# Reading a nanobody's interface with a histidine kinase

The starting design is a nanobody that sits against a largely helical surface of a histidine kinase, using all three CDR loops and some framework side chains.

Target: MSAETLAAHIRSLDAGELRSVVHYDGDDYDVVFKSNRVDEEFTDAEYEEVAKHLVLKGLDDGFEQPEFARFGHLDATVRWFHGVVAVQVPLDDWSGVIVSFDRDSITDTSALVEEILAFLEDGFHDGAESDGTAEEVAEEFAAEFEDSQ

Starting nanobody: EVQLVESGGGVVQPGGSLRLSCAASGFTVSSNFMYWYRQAAGIERELIASILPSGRTNYVKSVKGRFTISRDNSENTMYLQMNSLRAEDTGLYYCAKLIDVDPKVKYYDEDDLHYWGQGTLVTVSS

This is the structural model for those sequences.
Amino acid sequence: MSAETLAAHIRSLDAGELRSVVHYDGDDYDVVFKSNRVDEEFTDAEYEEVAKHLVLKGLDDGFEQPEFARFGHLDATVRWFHGVVAVQVPLDDWSGVIVSFDRDSITDTSALVEEILAFLEDGFHDGAESDGTAEEVAEEFAAEFEDSQ
Amino acid sequence: EVQLVESGGGVVQPGGSLRLSCAASGFTVSSNFMYWYRQAAGIERELIASILPSGRTNYVKSVKGRFTISRDNSENTMYLQMNSLRAEDTGLYYCAKLIDVDPKVKYYDEDDLHYWGQGTLVTVSS
Repeated sequence: MSAETLAAHIRSLDAGELRSVVHYDGDDYDVVFKSNRVDEEFTDAEYEEVAKHLVLKGLDDGFEQPEFARFGHLDATVRWFHGVVAVQVPLDDWSGVIVSFDRDSITDTSALVEEILAFLEDGFHDGAESDGTAEEVAEEFAAEFEDSQ
Repeated sequence: EVQLVESGGGVVQPGGSLRLSCAASGFTVSSNFMYWYRQAAGIERELIASILPSGRTNYVKSVKGRFTISRDNSENTMYLQMNSLRAEDTGLYYCAKLIDVDPKVKYYDEDDLHYWGQGTLVTVSS
């Protein structure tokens, strides 16, 4: 399963107006979905800077924090901006996904977070990216979506 | 060709039960994202429940605990068991399959995200 499929599934839930889905692996990232509203608000260059900085925050959250070890693994971070809610889910130390929504459109943030976690945790198989020159995309999702590790 | 055929709708008293079926052809139900939606008169279709390829299910709050989505892989059929039905559950019930997403397409219109069945009518009246 791919991040493009995650985007389509989330939109099927009618849980909020999806803005973007970003997959990152180290300092590499891909904006796999961008809504028409984002395209109206941002030039491509402006949104590349937005995506880059969201990825940097996601990488920071991916590292183990000894002070929180007794809480267990950090499964997700939700950032509430005035106009946007961004949900970051680390897939491993160096990779993850960041899903953003129009803030006013969300009816139940915790249900939305749980659905994103369920999608990612149920392990879409590594070979899911057969749809394009998917070598990079499949590699980016492979380590985290494969059921057997 | 993808086809979805709903059945099992009817008239039932409040508190009653119905089981809806979605017979699928042209794809394997267990390998796809599947959904139940409903539409009351004069409003847009609303999601009720989903079942993922892994078998995990999710429900909106208004039906959680009363409705159960399931599937039978040998019959290639999805089900919605509806218990403790209420007047507000009245509407057309649709099953849906998520499209096969093309990663070269950056945006799908919301109306183009699914294959839909024809719907089956559920009427809850005293």

Numbering runs sequentially along each chain and follows no antibody scheme. CDR1 lies over the target's M1, H9 and F119, CDR2 follows the target helix from E115 to D122, and CDR3 covers target E4, A8, R11 and S12. Every structure and outcome here is a computed prediction, with nothing measured. Each mutant is built on the baseline, the best design so far, and compared with it.

## L113W

Binder L113, in CDR3, rests against target A8 and R11. What happens when it becomes tryptophan?

The edit is predicted to destabilize the complex severely, and L113 stays. No reliable binding arrangement emerges, possibly because the indole ring is too large for the space beside the helix.

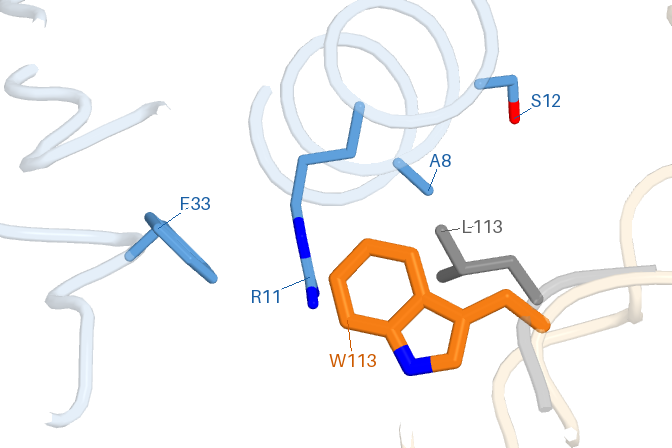
L113W overlaid on the baseline pose near target A8, R11, S12 and F33, with the old side chain gray, the new one orange and target residues blue. Throughout, dashed lines are the polar contacts of just the one model drawn; the text counts only contacts that most of the models share.

## V29L/H114F

Binder V29, in CDR1, has no consistent target contact, while H114, in CDR3, touches and hydrogen-bonds to target S12. How do leucine and phenylalanine fare in their places?

Strong destabilization is predicted, so neither is kept. The nanobody cannot be placed with confidence. Phenylalanine cannot reproduce the hydrogen bond, but the larger L29 could also disturb CDR1.

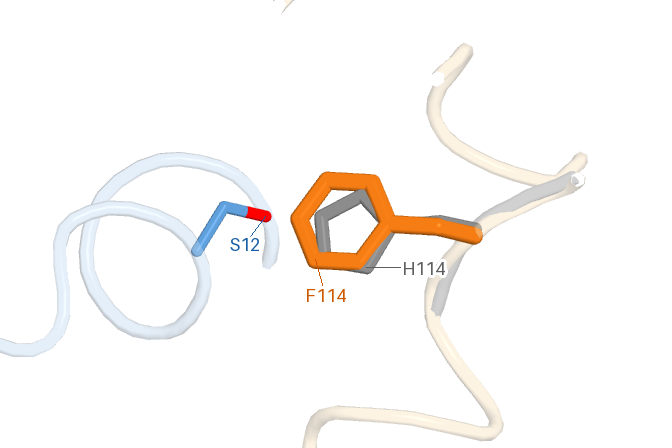
H114F overlaid on the baseline pose beside target S12.

## R56H

In CDR2, R56 lies against target A118 and forms a salt bridge with target E121. What does histidine do here?

It is predicted to stabilize the complex, and R56H enters the baseline. H56 keeps the A118 contact without the salt bridge. A compact ring may suit this small alanine better than a long, flexible arginine, although the contacts alone do not explain the gain.

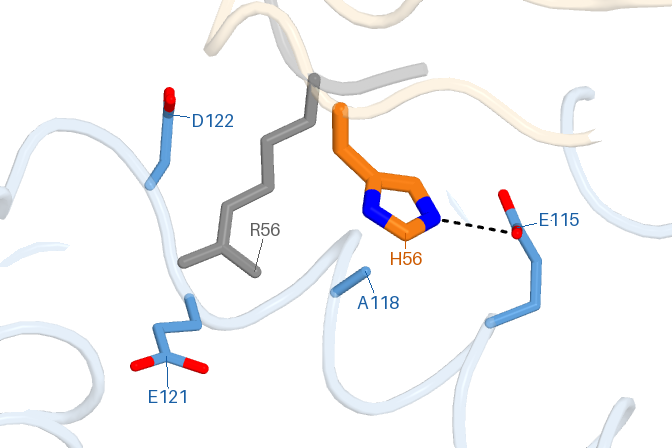
R56H with target E115, A118, E121 and D122.

## Y107F/L113K

Within CDR3, Y107 touches the target's R11 and F33, and L113 meets target A8 and R11. What follows from removing the tyrosine hydroxyl and replacing the leucine with lysine?

The pair is predicted to destabilize the complex greatly and is dropped. With no trustworthy pose, the cause is uncertain. A positive charge beside target R11 is a plausible culprit, but Y107F may contribute.

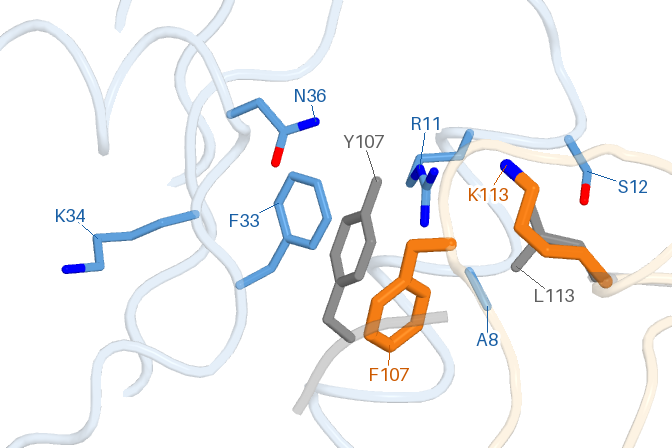
Y107F/L113K overlaid on the baseline pose near target A8, R11, F33 and N36.

## Y35E/N58D

Y35, in CDR1, hydrogen-bonds to target H9 and lies against both H9 and S12. N58, in CDR2, touches target E115. What if both binder residues become acidic?

This mutant is predicted to destabilize the complex sharply, leaving the baseline unchanged. Its placement is unresolved. E35 gives up the aromatic surface and D58 may repel target E115, either of which could be costly.

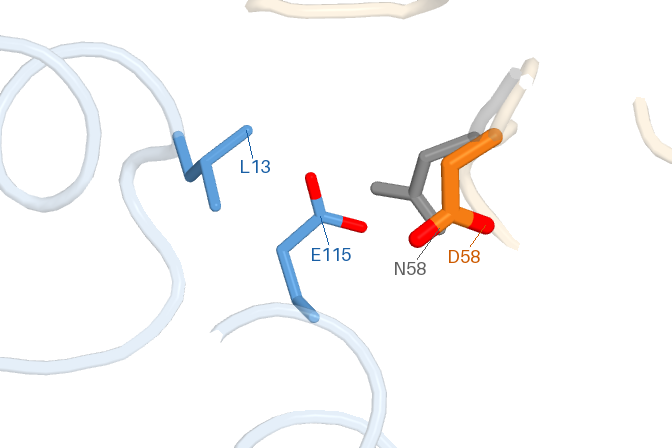
N58D overlaid on the baseline pose near target L13 and E115.

## F33N/P53S

The binder's F33, in CDR1, nestles among target M1, T5, H9 and F119, while P53, in CDR2, grazes target D122. How does the interface respond to two small polar replacements?

The prediction is a heavily destabilized complex, and both edits are discarded. No dependable pose is found. Asparagine may cover this largely nonpolar patch poorly, and losing proline may loosen CDR2.

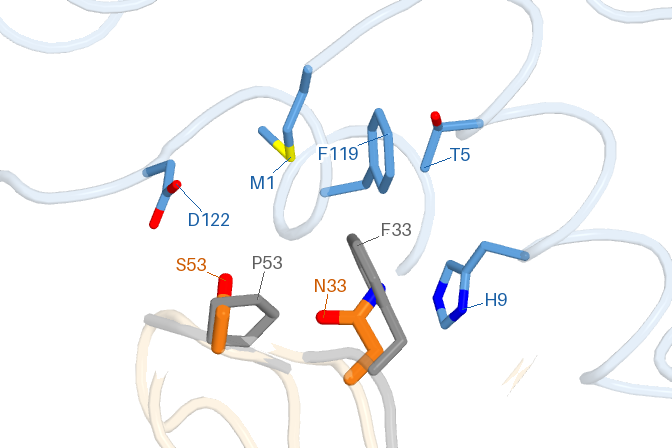
F33N/P53S overlaid on the baseline pose near target M1, T5, H9, F119 and D122.

## F33H/S54K

Here binder F33, on that same patch, becomes histidine, and S54, a CDR2 residue touching target D122, becomes lysine. Where does this pair rank?

Predicted stability is about the same, so the baseline stands. H33 retains target M1 and F119 but loses T5 and H9. K54 touches target D122 and forms a backbone hydrogen bond with it. Elsewhere, binder P53 and P103 gain contact with target D122 and E4, respectively. Binder Y107 leaves target F33 and takes over from Y108 in making a backbone hydrogen bond with target R11. These gains and losses may cancel.

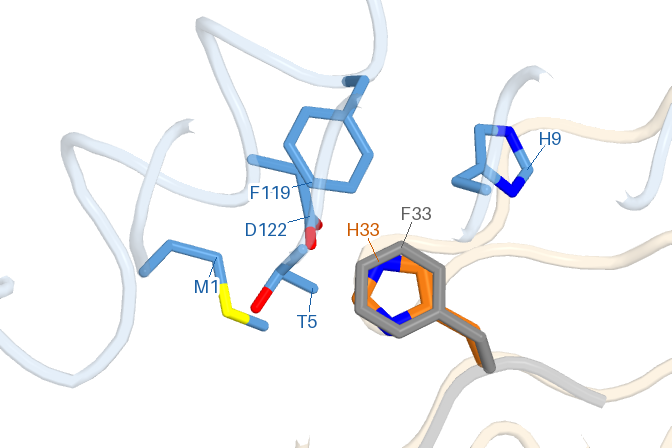
F33H with target M1, T5, H9, F119 and D122.

## L98I

L98, in CDR3, sits against target A8 and H9. What is the effect of its isomer, isoleucine?

This small edit is predicted to destabilize the complex severely, and leucine remains. The mutant has no convincing pose. Since size and hydrophobicity hardly change, shape is the likely issue: isoleucine branches nearer the backbone and may crowd its neighbors.

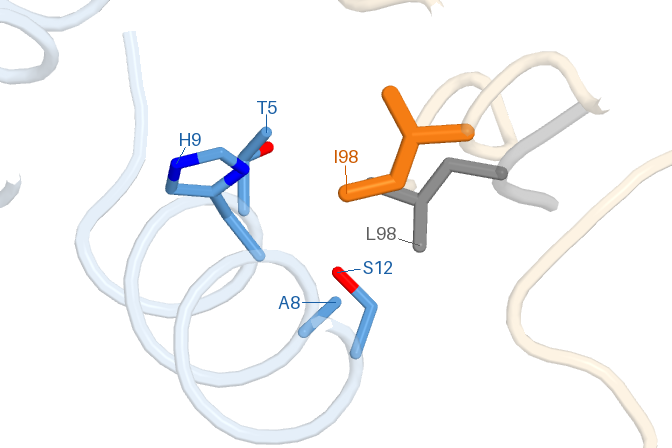
L98I with target T5, A8, H9 and S12.

## Y35L/Y107M

Binder Y35 contacts target H9 and S12, and binder Y107 contacts target R11 and F33. What comes of exchanging these rings for leucine and methionine?

Together they are predicted to destabilize the complex greatly, so both tyrosines stay. The binding geometry is too uncertain to read. Hydrophobicity alone seems insufficient at one or both positions, and L35 cannot supply the side-chain hydrogen bond to target H9.

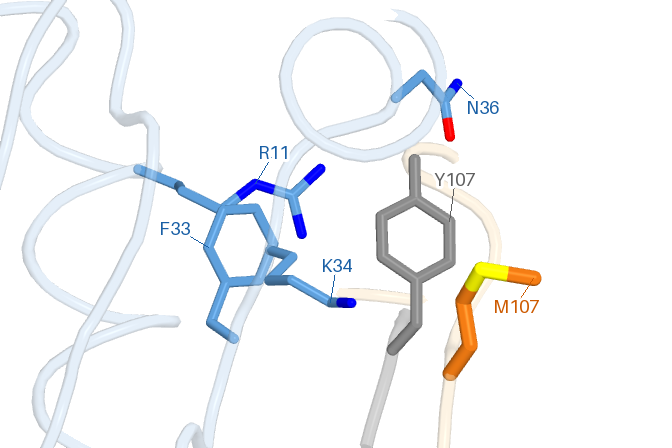
Y107M overlaid on the baseline pose near target R11, F33, K34 and N36.

## Y108R/E110V

In CDR3, Y108 makes a backbone hydrogen bond with target R11, which binder E110 only brushes. How do arginine and valine compare?

The pair is predicted to stabilize the complex, and both edits are carried forward. V110 now lies against target R11, while R108 scarcely reaches it. Binder K106 gains a salt bridge with target D39, P103 meets target E4, and Y107 trades its contact with target F33 for a backbone hydrogen bond with R11. Valine may suit the hydrocarbon stretch of R11 and help the loop settle, though this mutant cannot separate the edits.

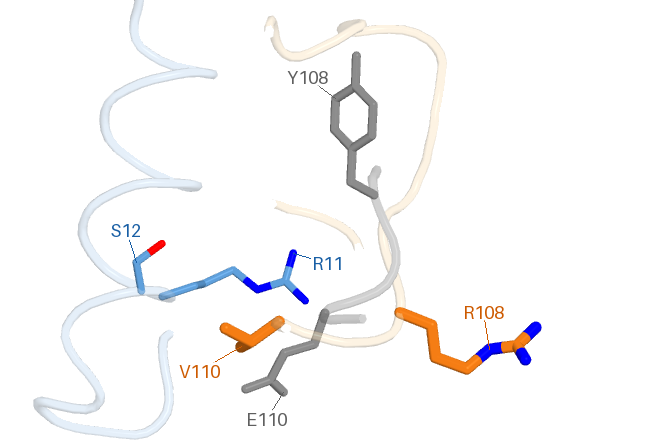
Y108R/E110V with target R11 and S12.

## T57I

T57 belongs to CDR2 but has no persistent contact with the target. What does isoleucine bring?

Predicted stability is essentially unchanged, and T57 is retained. I57 makes no lasting contact either, which probably explains the indifference.

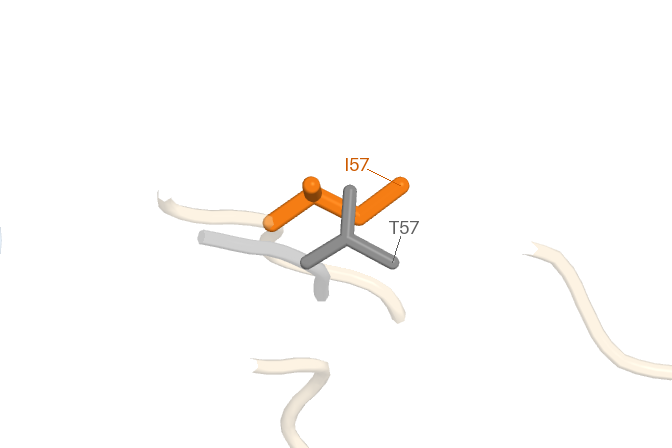
T57I, with no target residue near enough to draw.

## F33L/N58T

Binder F33 covers target M1, T5, H9 and F119, and binder N58 touches target E115. What happens with leucine and threonine?

This mutant is predicted to stabilize the complex and becomes the baseline. L33 keeps target M1, H9 and F119 while releasing T5. T58 still touches target E115 and adds a hydrogen bond to it. Leucine appears sufficient for the nonpolar patch, and a hydroxyl suits the carboxylate, but either edit could account for the gain.

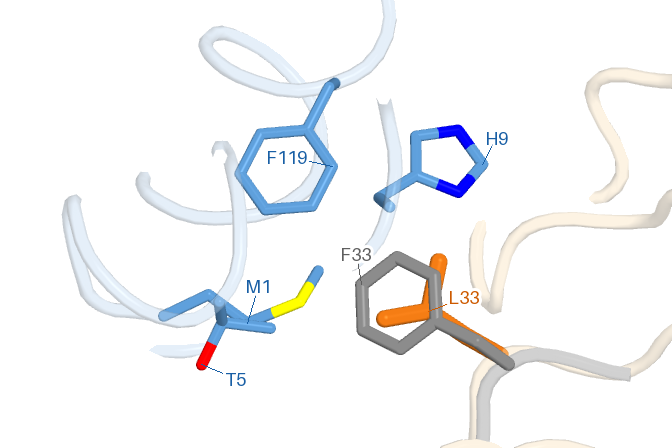
F33L with target M1, T5, H9 and F119.

## T57I/R108Y

Binder T57 has no regular target partner, and R108 only skims target R11. What if isoleucine at 57 accompanies a return to tyrosine at 108?

The complex is predicted to be about as stable as before, so the baseline keeps T57 and R108. I57 still lacks a partner, and Y108 rests on target N36. Because T57I was neutral alone, position 108 seems to accept either residue, which points to E110V as the likelier source of the gain from Y108R/E110V.

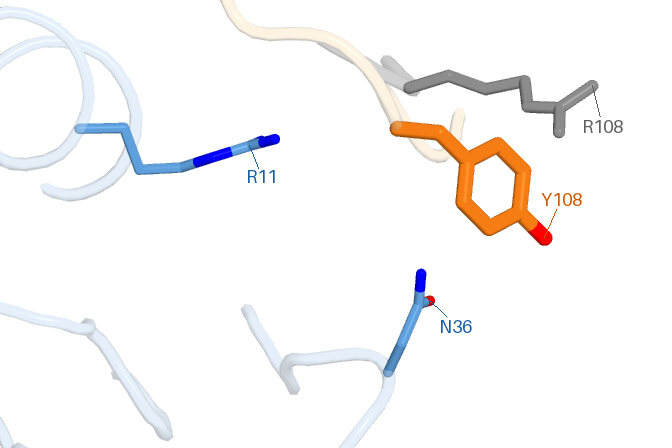
R108Y with target R11 and N36.

## P53Y

In the baseline, CDR2's P53 lies against target M1 and D122. How does tyrosine fare there?

It is predicted to destabilize the complex and is not kept. Y53 holds both contacts and adds a backbone hydrogen bond with D122. However, binder L33 loses target F119, S54 no longer rests against target D122, and H56 loses the hydrogen bond it makes to target E115 in the baseline. The bulkier ring, or the loss of proline's rigidity, probably shifts these neighbors.

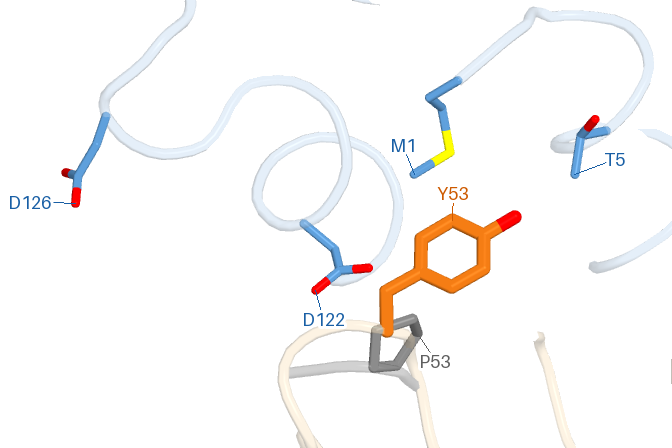
P53Y with target M1, T5, D122 and D126.

## S54N/H114N

Binder S54 now touches target D122 with both backbone and side-chain hydrogen bonding, and binder H114 touches and hydrogen-bonds to target S12. What does asparagine do at both sites?

The pair is predicted to destabilize the complex, and the baseline holds. N54 touches target D122 without hydrogen bonding, whereas N114 keeps the bond to target S12 but loses the packing. Binder R108 gains a backbone hydrogen bond with target R11, and T58 stops resting against target E115. Each asparagine seems to do only part of its predecessor's job, so either may be responsible.

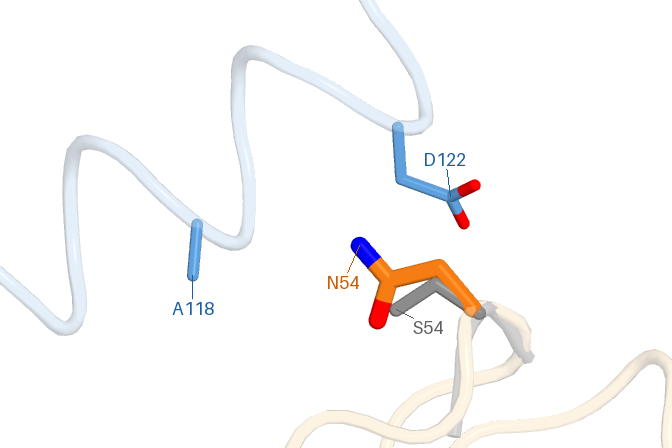
S54N with target A118 and D122.

## S54R

What if binder S54, hydrogen-bonded to target D122, becomes arginine with no other edit?

The edit is predicted neither to stabilize nor to destabilize the complex appreciably, and serine stays. R54 keeps the contact and backbone hydrogen bond with target D122, loses the side-chain bond, and reaches target H125. The added contact may offset the loss.

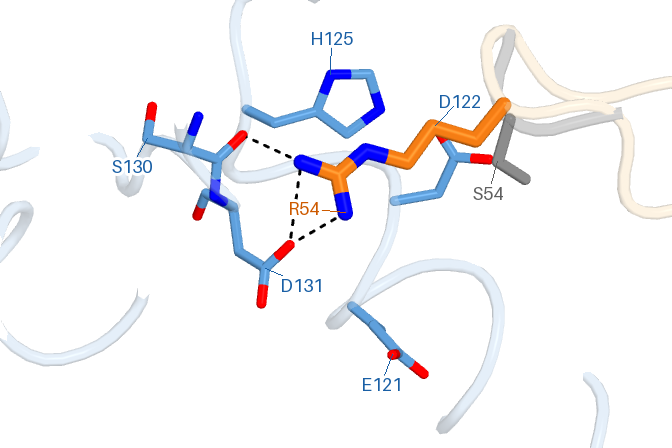
S54R with target E121, D122, H125, S130 and D131.

## L52K

L52, in CDR2, lies between target H9 and A118. What is the result of placing lysine there?

A large destabilization of the complex is predicted, so L52 remains. K52 forms a salt bridge with target E115 and touches F119 and D122 in place of leucine's partners. Binder P53 loses target D122, and H56 loses its hydrogen bond to target E115. The new charge pair apparently cannot repay the disrupted packing.

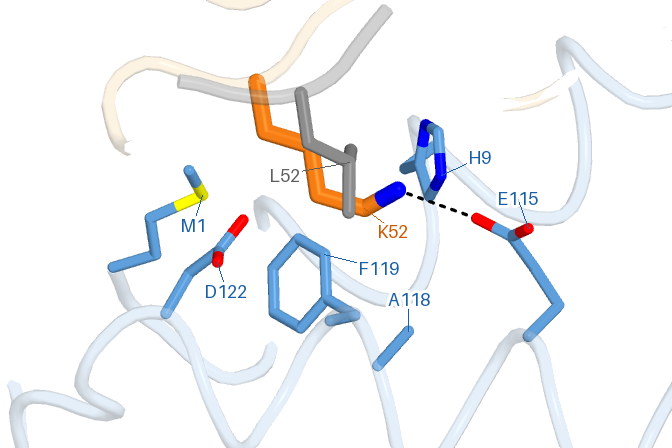
L52K with target M1, H9, E115, A118, F119 and D122.

## F33L/R56H/N58T/Y108R/E110V

The best design overall carries these edits and is predicted to form a far more stable complex than the start, with a confidently modelled interface.

Final nanobody: EVQLVESGGGVVQPGGSLRLSCAASGFTVSSNLMYWYRQAAGIERELIASILPSGHTTYVKSVKGRFTISRDNSENTMYLQMNSLRAEDTGLYYCAKLIDVDPKVKYRDVDDLHYWGQGTLVTVSS

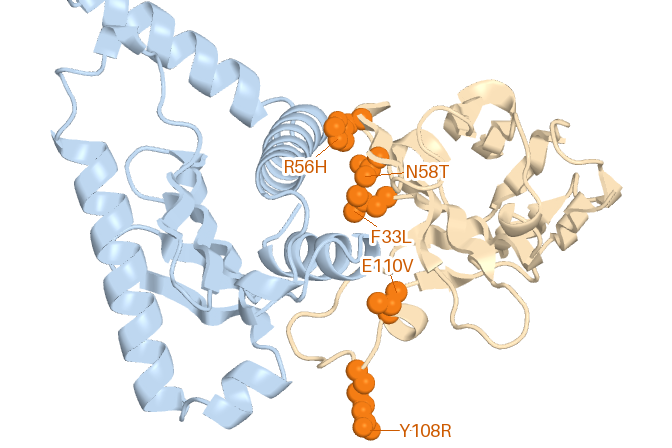
The whole final complex, with the target pale blue, the binder pale orange and side chains that differ from the start as orange spheres.

## What this target wants from a binder

Along the target's first helix, the predictions favor binder leucines at 52, 98 and 113, a nonpolar residue such as L33 over target M1 and F119, and probably V110 against target R11. They also favor rings that both pack and hydrogen-bond, with binder Y35 at target H9 and H114 at target S12, although those positions were edited only in pairs.

Facing the target's acidic E115 and D122, the predictions favor compact hydrogen-bonding binder residues, namely S54, H56 and T58, beside a retained P53. Binder position 54 also accepts arginine, and 57 and 108 tolerate the alternatives tried. The predictions argue against extra bulk at 53 or 113, isoleucine at 98 and lysine at 52, and less certainly against like charges beside target R11 or E115.